The binder covers a surface of a bacterial NIPSNAP domain-containing protein where helices meet strands, mixing aromatic side chains with charged ones. It is a 76-residue minibinder.

Target: MIIERLTFHVKYGQGDALLGVIREFSKKFASELTGSNNGFRVCTDQTGPMFTVTWDTEFPNLKTWADFEEKSQSVFAREDWQAWFAKMQPLVERGERQLLSVVDM

Starting binder: SIPKKLVREIQEKLKKIYEVARQGEGEEEFQRLEREKNALVKELIEVAGDEFEKYKKFSESFNDFEIAPLIHRVLN

Backbone model:
């Protein structure tokens, strides 16, 4: 199992605005991009650095991740997606990506 | 302006990354290709100047949604 984790370090006071923009993504793009993937999760940090948002997507394996990423390239090039991304960009100071392999314990 | 050759190199690295990932048996190769792609993206940002200033803050390990619009804009 693979987790792609995006971490957004949000500008001071913009956490609720970012969550709103992410909810708009869910309405407009989620079924197109995520399809039947059930591992989509957005979290805020309750105790750590304030204004941190994580966005996790789970994939059964690396092949499924690659298929998703390749499909996403054409969507990310579209004007409607770029208009959404332009709302998100000014809310974020810094972003990070991790591609994690889940270890069975 | 943005050098198309460098953008094509990044695009080709992405294609190889997806190919290796689909095979499921190239963890070292996958990690190497990812590092090479990230180095090319970093180089692109350094030479692209102000047009991509907004992307410099999103991590040295760029996410595809940050790079896809750049690739599409430059090559199309």
């Amino acid at each position: 199992m693979i987790i792609e984790r995006l971490t957004f370090h949000v500008k001071y006071g913009q956490g609720d605005a970012l969550l709103g923009v992410i909810r708009e993504f869910s309405k407009k793009f989620a079924s197109e991009l995520t399809g039947s993937n059930n591992g989509f999760r957005v979290c805020t940090d309750q105790t750590g650095p304030m204004f941190t948002v994580t966005w996790d997507t789970e994939f059964p394996n690396l092949k499924t991740w690659a298929d998703f990423e390749e499909k996403s390239q054409s969507v990310f090039a579209r004007e409607d997606w770029q208009a959404w991304f332009a709302k998100m960009q000014p809310l974020v100071e810094r972003g990070e990506r991790q591609l994690l392999s889940v270890v069975d314990m | 302006s943005i050098p198309k050759k460098l953008v094509r190199e990044i695009q080709e690295k992405l294609k190889k990354i997806y190919e290796v990932a689909r095979q499921g048996e190239g963890e070292e190769e996958f990690q190497r290709l990812e590092r090479e792609k990230n180095a090319l993206v970093k180089e692109l940002i350094e030479v692209a100047g102000d047009e991509f200033e907004k992307y410099k803050k999103f991590s040295e390990s760029f996410n595809d949604f940050e790079i896809a619009p750049l690739i599409h804009r430059v090559l199309n």

All structures and binding changes here are computed, not measured. Each design mutates the template, meaning the best binder so far, and is compared with it.

## Design 1

Q: Binder Ile17 rests on target Trp65, while binder Arg22 touches target Lys63 and forms salt bridges with Asp67 and Glu70. Do I17R and R22D send predicted binding up, down or leave it flat?

A: Down, and the complex cannot be placed reliably. Aspartate may repel the acidic pair, and arginine may suit the aromatic contact poorly.

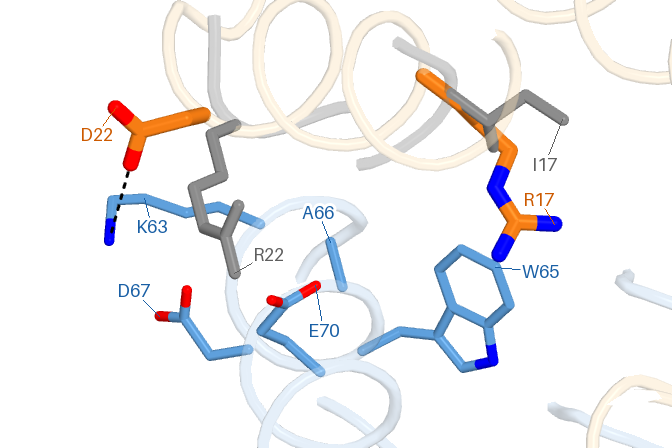
R22D and I17R near target Lys63, Trp65, Asp67 and Glu70, with old side chains gray, new ones orange and target residues blue. Each close-up shows one of several predicted models, with close polar atoms joined by dashes; a bond that most other predictions lack is treated as absent in the text.

## Design 2

Q: Binder Phe58 lies against target Gly95. Would F58M leave predicted binding unaffected?

A: Yes, essentially. Methionine contacts target Phe85 and Val92, so another nonpolar side chain apparently serves. The template stays.

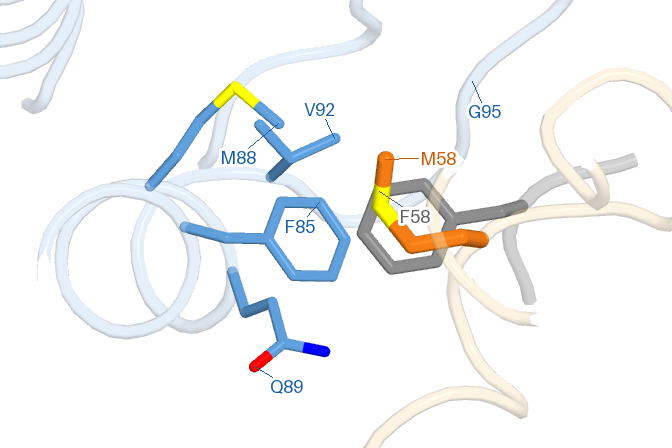
F58M near target Phe85, Val92 and Gly95.

## Design 3

Q: Binder Ala21 nestles against target Leu62 and Trp65; binder Lys57 grazes target Glu93, Arg94 and Gly95. Are A21H and K57W likely to hurt the interaction?

A: Yes, predicted binding falls sharply, with no dependable arrangement. Both add bulk, and histidine may crowd a site that fits alanine.

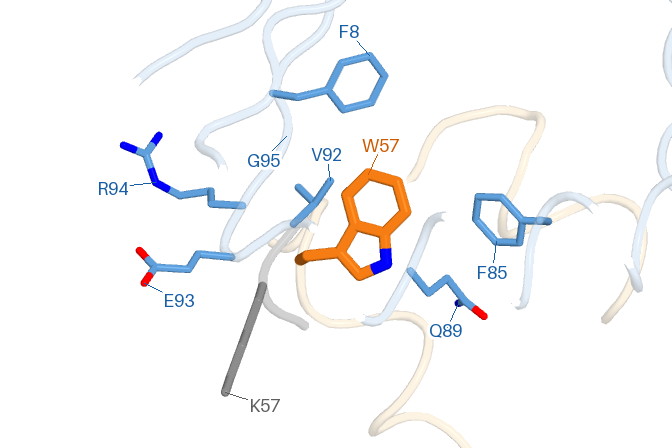
K57W near target Glu93, Arg94 and Gly95.

## Design 4

Q: Binder Phe58 meets target Gly95, and binder Asn63 meets target Leu6 and Arg97. Do F58L and N63Q bring stronger predicted binding?

A: No, it weakens greatly, and the docking is uncertain. Branched leucine or longer glutamine may fit this binder loop badly.

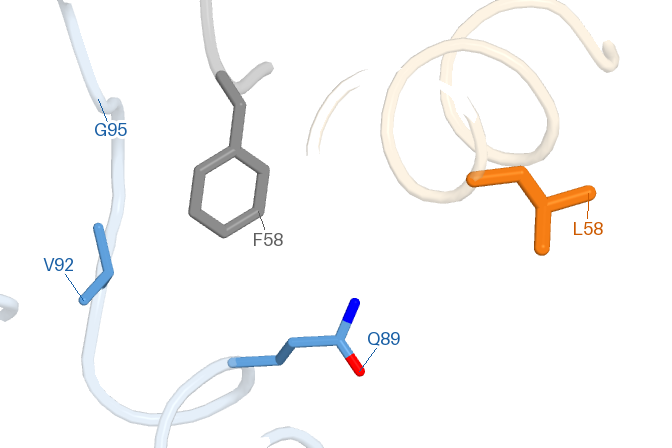
F58L, laid onto the template's pose, near target Gln89, Val92 and Gly95.

## Design 5

Q: Binder Phe58 touches target Gly95. Binder Asp64, Phe65 and Ala68 all touch target Phe76; Asp64 also hydrogen-bonds to target Gln73, and Phe65 reaches target Leu6, Trp81 and Phe85. Is predicted binding better after F58Y, D64T, F65Y and A68S?

A: It is much worse, with no trustworthy placement. Each mutation introduces a hydroxyl, which may be costly to bury against nonpolar groups.

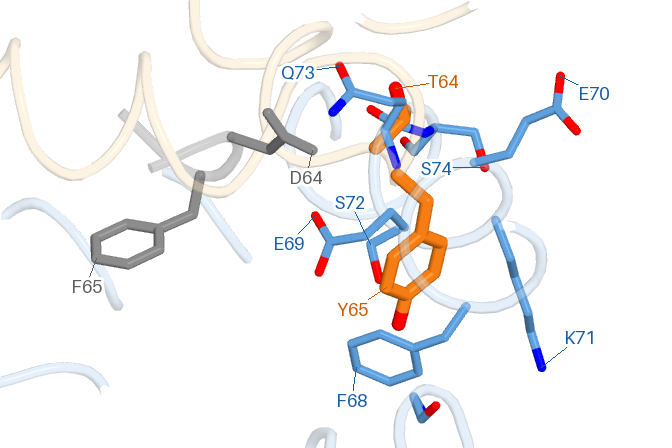
F65Y and D64T, laid onto the template's pose, near target Glu69, Ser72 and Gln73.

## Design 6

Q: Binder Ile17 touches target Trp65, and binder Arg22 pairs with target Asp67 and Glu70. Binder Phe62 brushes target Arg97, which binder Asn63 contacts along with target Leu6. Do I17M, R22Y, F62L and N63R improve the modelled fit?

A: No, predicted binding worsens greatly and the pose is unresolved. Tyrosine cannot form the salt bridges, and the new arginine may repel target Arg97.

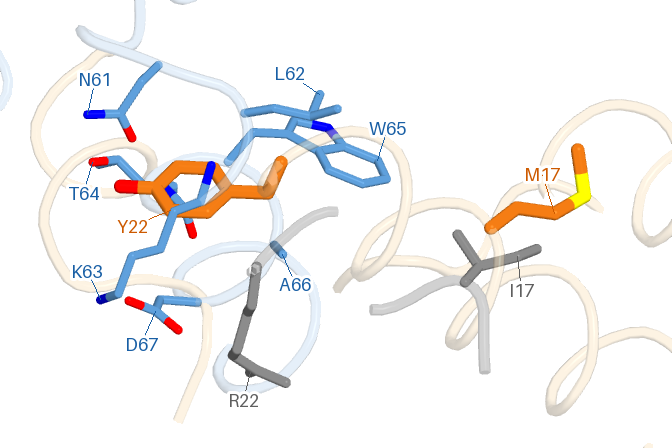
R22Y and I17M, laid onto the template's pose, near target Lys63, Trp65 and Asp67.

## Design 7

Q: Binder Tyr18 covers target Trp65, Ala66, Glu69 and Glu70; binder Ala68 touches target Phe76. Is predicted binding up, down or flat with Y18H and A68Y?

A: Flat, so the template stays. Histidine keeps those contacts except Ala66. The new tyrosine lies against target Gln73 and Phe76 and hydrogen-bonds to Glu69. The binder loop's lost contacts with target Leu6, Gly95 and Arg97 may offset that gain.

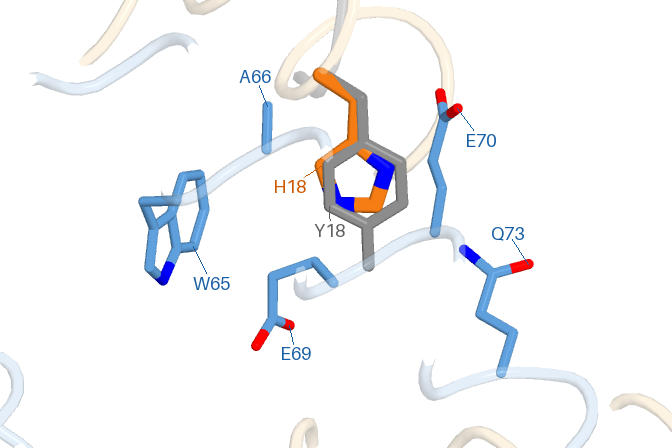
Y18H near target Trp65, Ala66, Glu69 and Glu70.

## Design 8

Q: Binder Ala68 sits against target Phe76. Is it true that A68S alone leaves predicted binding unaffected?

A: No, it drops steeply, and no convincing complex emerges. Size seems an unlikely cause, since tyrosine was tolerated in design 7. Target Phe76 probably favors a nonpolar surface, which alanine and tyrosine's ring both supply.

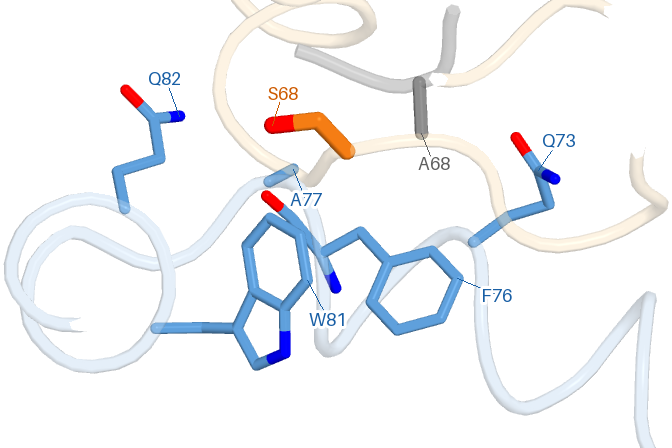
A68S, laid onto the template's pose, near target Phe76, Trp81 and Gln82.

## Design 9

Q: Binder Ile17 and Tyr18 share target Trp65, and Tyr18 also meets target Glu69 and Glu70. Binder Lys54 touches target Gln89; binder Tyr55 touches target Phe85. Are I17L, Y18D, K54R and Y55H likely to hurt?

A: Yes, the predicted loss is large, and the binder's position is doubtful. Aspartate beside the target's glutamates is a plausible, though unisolated, cause.

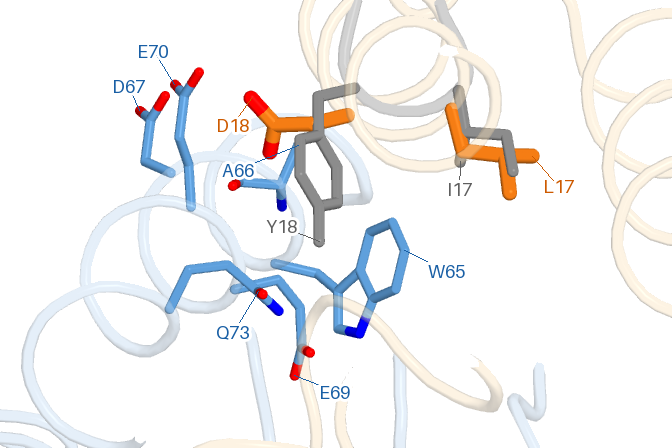
Y18D and I17L, laid onto the template's pose, near target Trp65, Glu69 and Glu70.

## Design 10

Q: Binder Lys57 skims target Glu93 through Gly95, and binder Phe58 leans on target Gly95. Do K57Y and F58Y strengthen predicted binding?

A: No, it roughly matches the template, which stays. Binder Tyr57 remains peripheral, while binder Tyr58 meets target Phe85 and Arg94, perhaps compensating for binder Ser59 losing its backbone hydrogen bond to target Gly95.

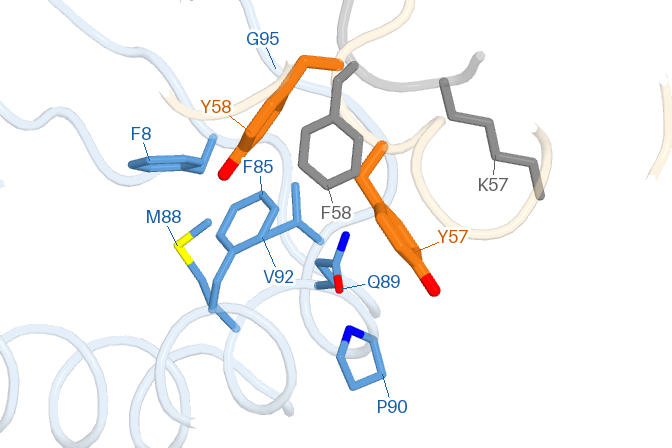
F58Y and K57Y near target Phe85, Gln89, Val92 and Gly95.

## Design 11

Q: Binder Arg22 pairs with target Asp67 and Glu70; binder Tyr55 rests on target Phe85. Is predicted binding better after R22N and Y55F?

A: No, it is worse, without a reliable pose. Short, neutral asparagine gives up the salt bridges, though removing tyrosine's hydroxyl could also matter.

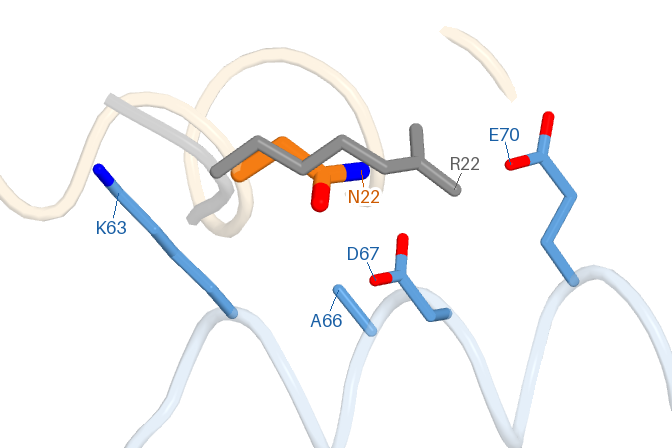
R22N near target Lys63, Asp67 and Glu70.

## Design 12

Q: Binder Phe30 contacts target Leu62, Trp65 and Leu99; binder Lys57 just reaches target Glu93 through Gly95. Do F30Y and K57R improve complementarity?

A: No, predicted binding worsens and the arrangement becomes uncertain. A hydroxyl may suit that greasy pocket poorly, but arginine's share is unknown.

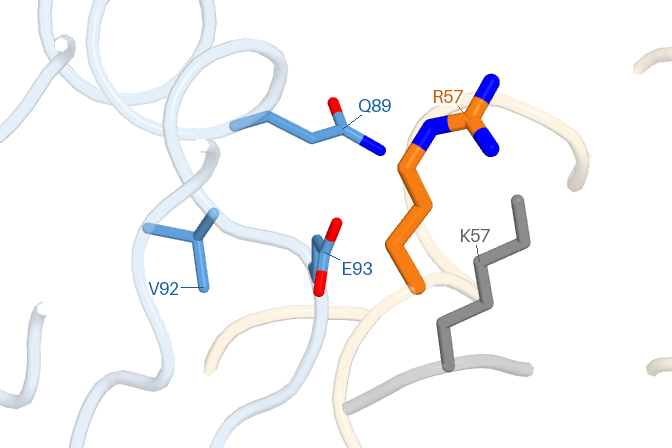
K57R near target Gln89, Val92 and Glu93.

## Design 13

Q: Binder Pro69 touches target Gln82. Does predicted binding go up, down or stay flat with P69Y?

A: Up, by a lot, and this becomes the template. Tyrosine lies against target Phe85 and Gln89. Binder Lys54 gains hydrogen bonds to the backbone of target Gln89 and Val92, and binder Tyr55 bonds to Gln89, although binder Asp64 releases target Gln73. The ring probably covers surface that proline cannot reach, and replacing proline may also relax the binder helix.

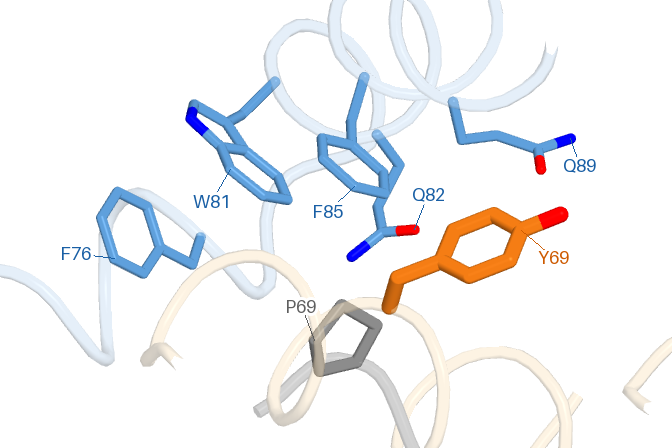
P69Y near target Gln82, Phe85 and Gln89.

## Design 14

Q: Binder Tyr18 covers target Trp65, Ala66, Glu69 and Glu70. Binder Phe65 now sits among target Leu6, Phe25, Trp55, Phe76, Trp81, Trp84 and Phe85. Would Y18R and F65M leave predicted binding unaffected?

A: No, it rises, and both mutations join the template. Arginine leaves target Trp65 but brings positive charge to the glutamates. Methionine keeps the pocket contacts except target Leu6 and Phe25, and its flexibility may help it fit. Either mutation could carry the gain.

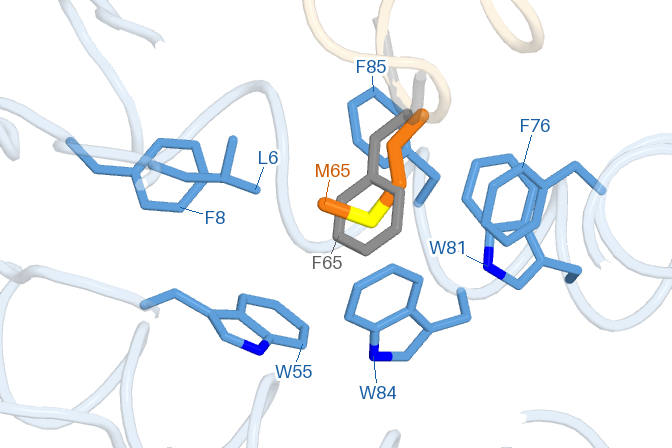
F65M near target Trp55, Phe76, Trp81, Trp84 and Phe85.

## Design 15

Q: Binder Arg18 lies along target Ala66, Glu69 and Glu70; binder Glu34 forms a salt bridge with target Arg97. Are R18Y and E34Y likely to hurt?

A: Yes, predicted binding suffers badly. Both tyrosines reach target Trp65, and binder Tyr34 hydrogen-bonds to target Arg97, while binder Ser61 loses its bond there. The added packing apparently cannot replace the complementary charges.

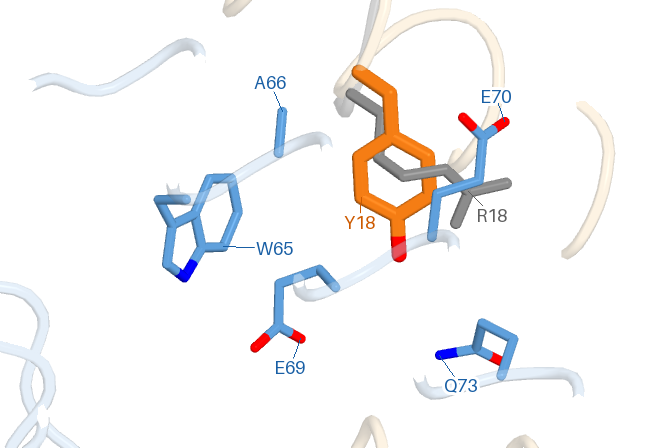
R18Y near target Trp65, Ala66, Glu69 and Glu70.

## Design 16

Q: Binder His72 hydrogen-bonds to target Glu79 and Gln82. Does H72N bring stronger predicted binding?

A: No, it is about level, and the template stays. Asparagine still touches target Gln82 but loses the hydrogen bonds, suggesting they contribute little.

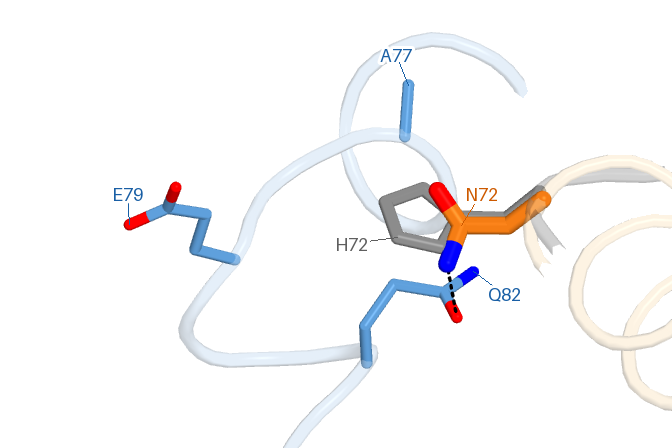
H72N near target Glu79 and Gln82.

## Design 17

Q: Binder Ala48 has no steady target contact, and binder Ser61 hydrogen-bonds to target Arg97. Binder Asn63 touches target Leu6 and Arg97; binder His72 bonds to target Glu79 and Gln82. Is predicted binding better after A48L, S61N, N63S and H72N?

A: Better, yes, and all enter the template. Binder Asn61 bonds to both the backbone and side chain of target Arg97, and binder Arg18 gains a bond to target Gln73. Binder Ser63 retains target Leu6, Asn72 retains target Gln82, and Leu48 stays off the interface. Since H72N alone changes little, the loop mutations are plausible contributors.

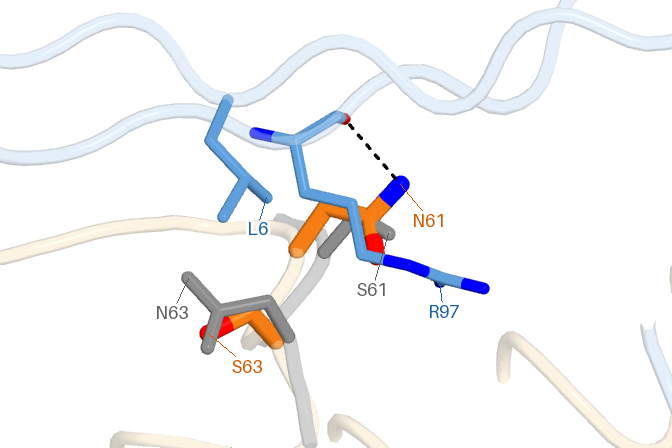
S61N and N63S near target Leu6 and Arg97.

## Design 18

Q: Binder Leu14 grazes target Gln73. Binder Arg22 pairs with target Asp67 and Glu70, and binder Glu34 with target Arg97. Binder Tyr69 lies on target Phe85 and Gln89. Do L14Q, R22Y, E34N and Y69W improve the modelled fit?

A: No, predicted binding worsens. Glutamine stays peripheral. Tryptophan adds contact with target Ala86 and bonds to Gln89, but binder Lys54 loses its bonds to that residue. The salt bridges at binder positions 22 and 34 vanish, probably outweighing the gains.

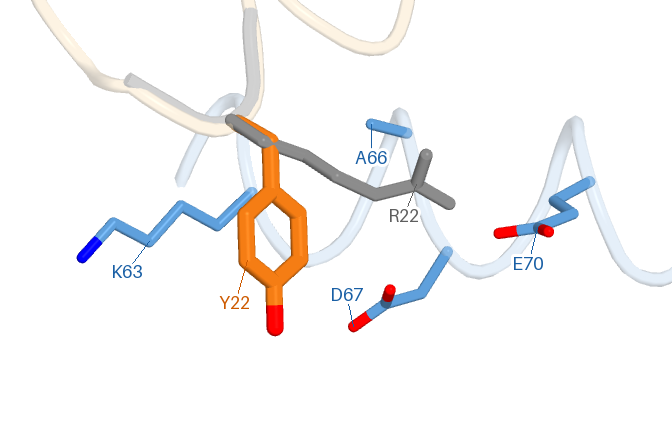
R22Y near target Lys63, Asp67 and Glu70.

## What the target wants

Design 17 is the best overall, with a confidently modelled interface and much stronger predicted binding than the start. It carries Y18R, A48L, S61N, N63S, F65M, P69Y and H72N.

Final binder: SIPKKLVREIQEKLKKIREVARQGEGEEEFQRLEREKNALVKELIEVLGDEFEKYKKFSENFSDMEIAYLINRVLN

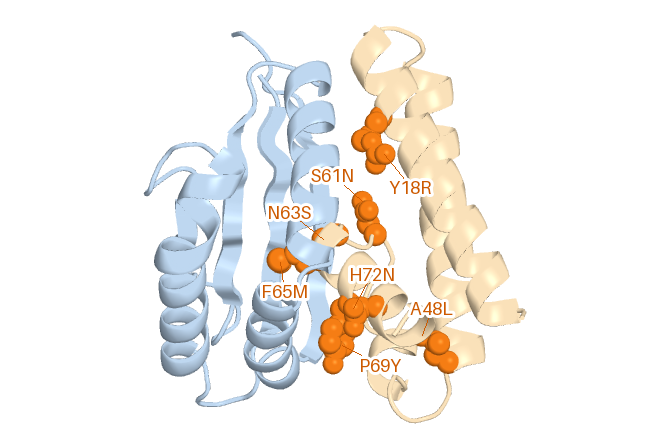
The final complex, target pale blue and binder pale orange, with side chains that differ from the start as orange spheres.

The predictions favor nonpolar cover for the target's aromatic patches: binder Ile17, Ala21 and Phe30 around target Trp65, binder Met65 in the aromatic pocket, and binder Ala68 against target Phe76. Binder Tyr69 on target Phe85 and Gln89 gives the clearest single gain.

They also favor complementary charge, with binder Arg18 and Arg22 facing the acidic target helix and binder Glu34 facing target Arg97. Hydrogen bonds from binder Lys54, Tyr55, Ser59 and Asn61 line the target stretch from Gln89 to Arg97. Binder position 58 accepts phenylalanine, methionine or tyrosine, and position 72 accepts histidine or asparagine.

The predictions argue most directly against serine at binder position 68. Evidence from combined mutations also discourages removing the salt bridges, facing the acidic helix with aspartate, lengthening binder residue 63, and putting polar groups at binder positions 21, 30 or 65.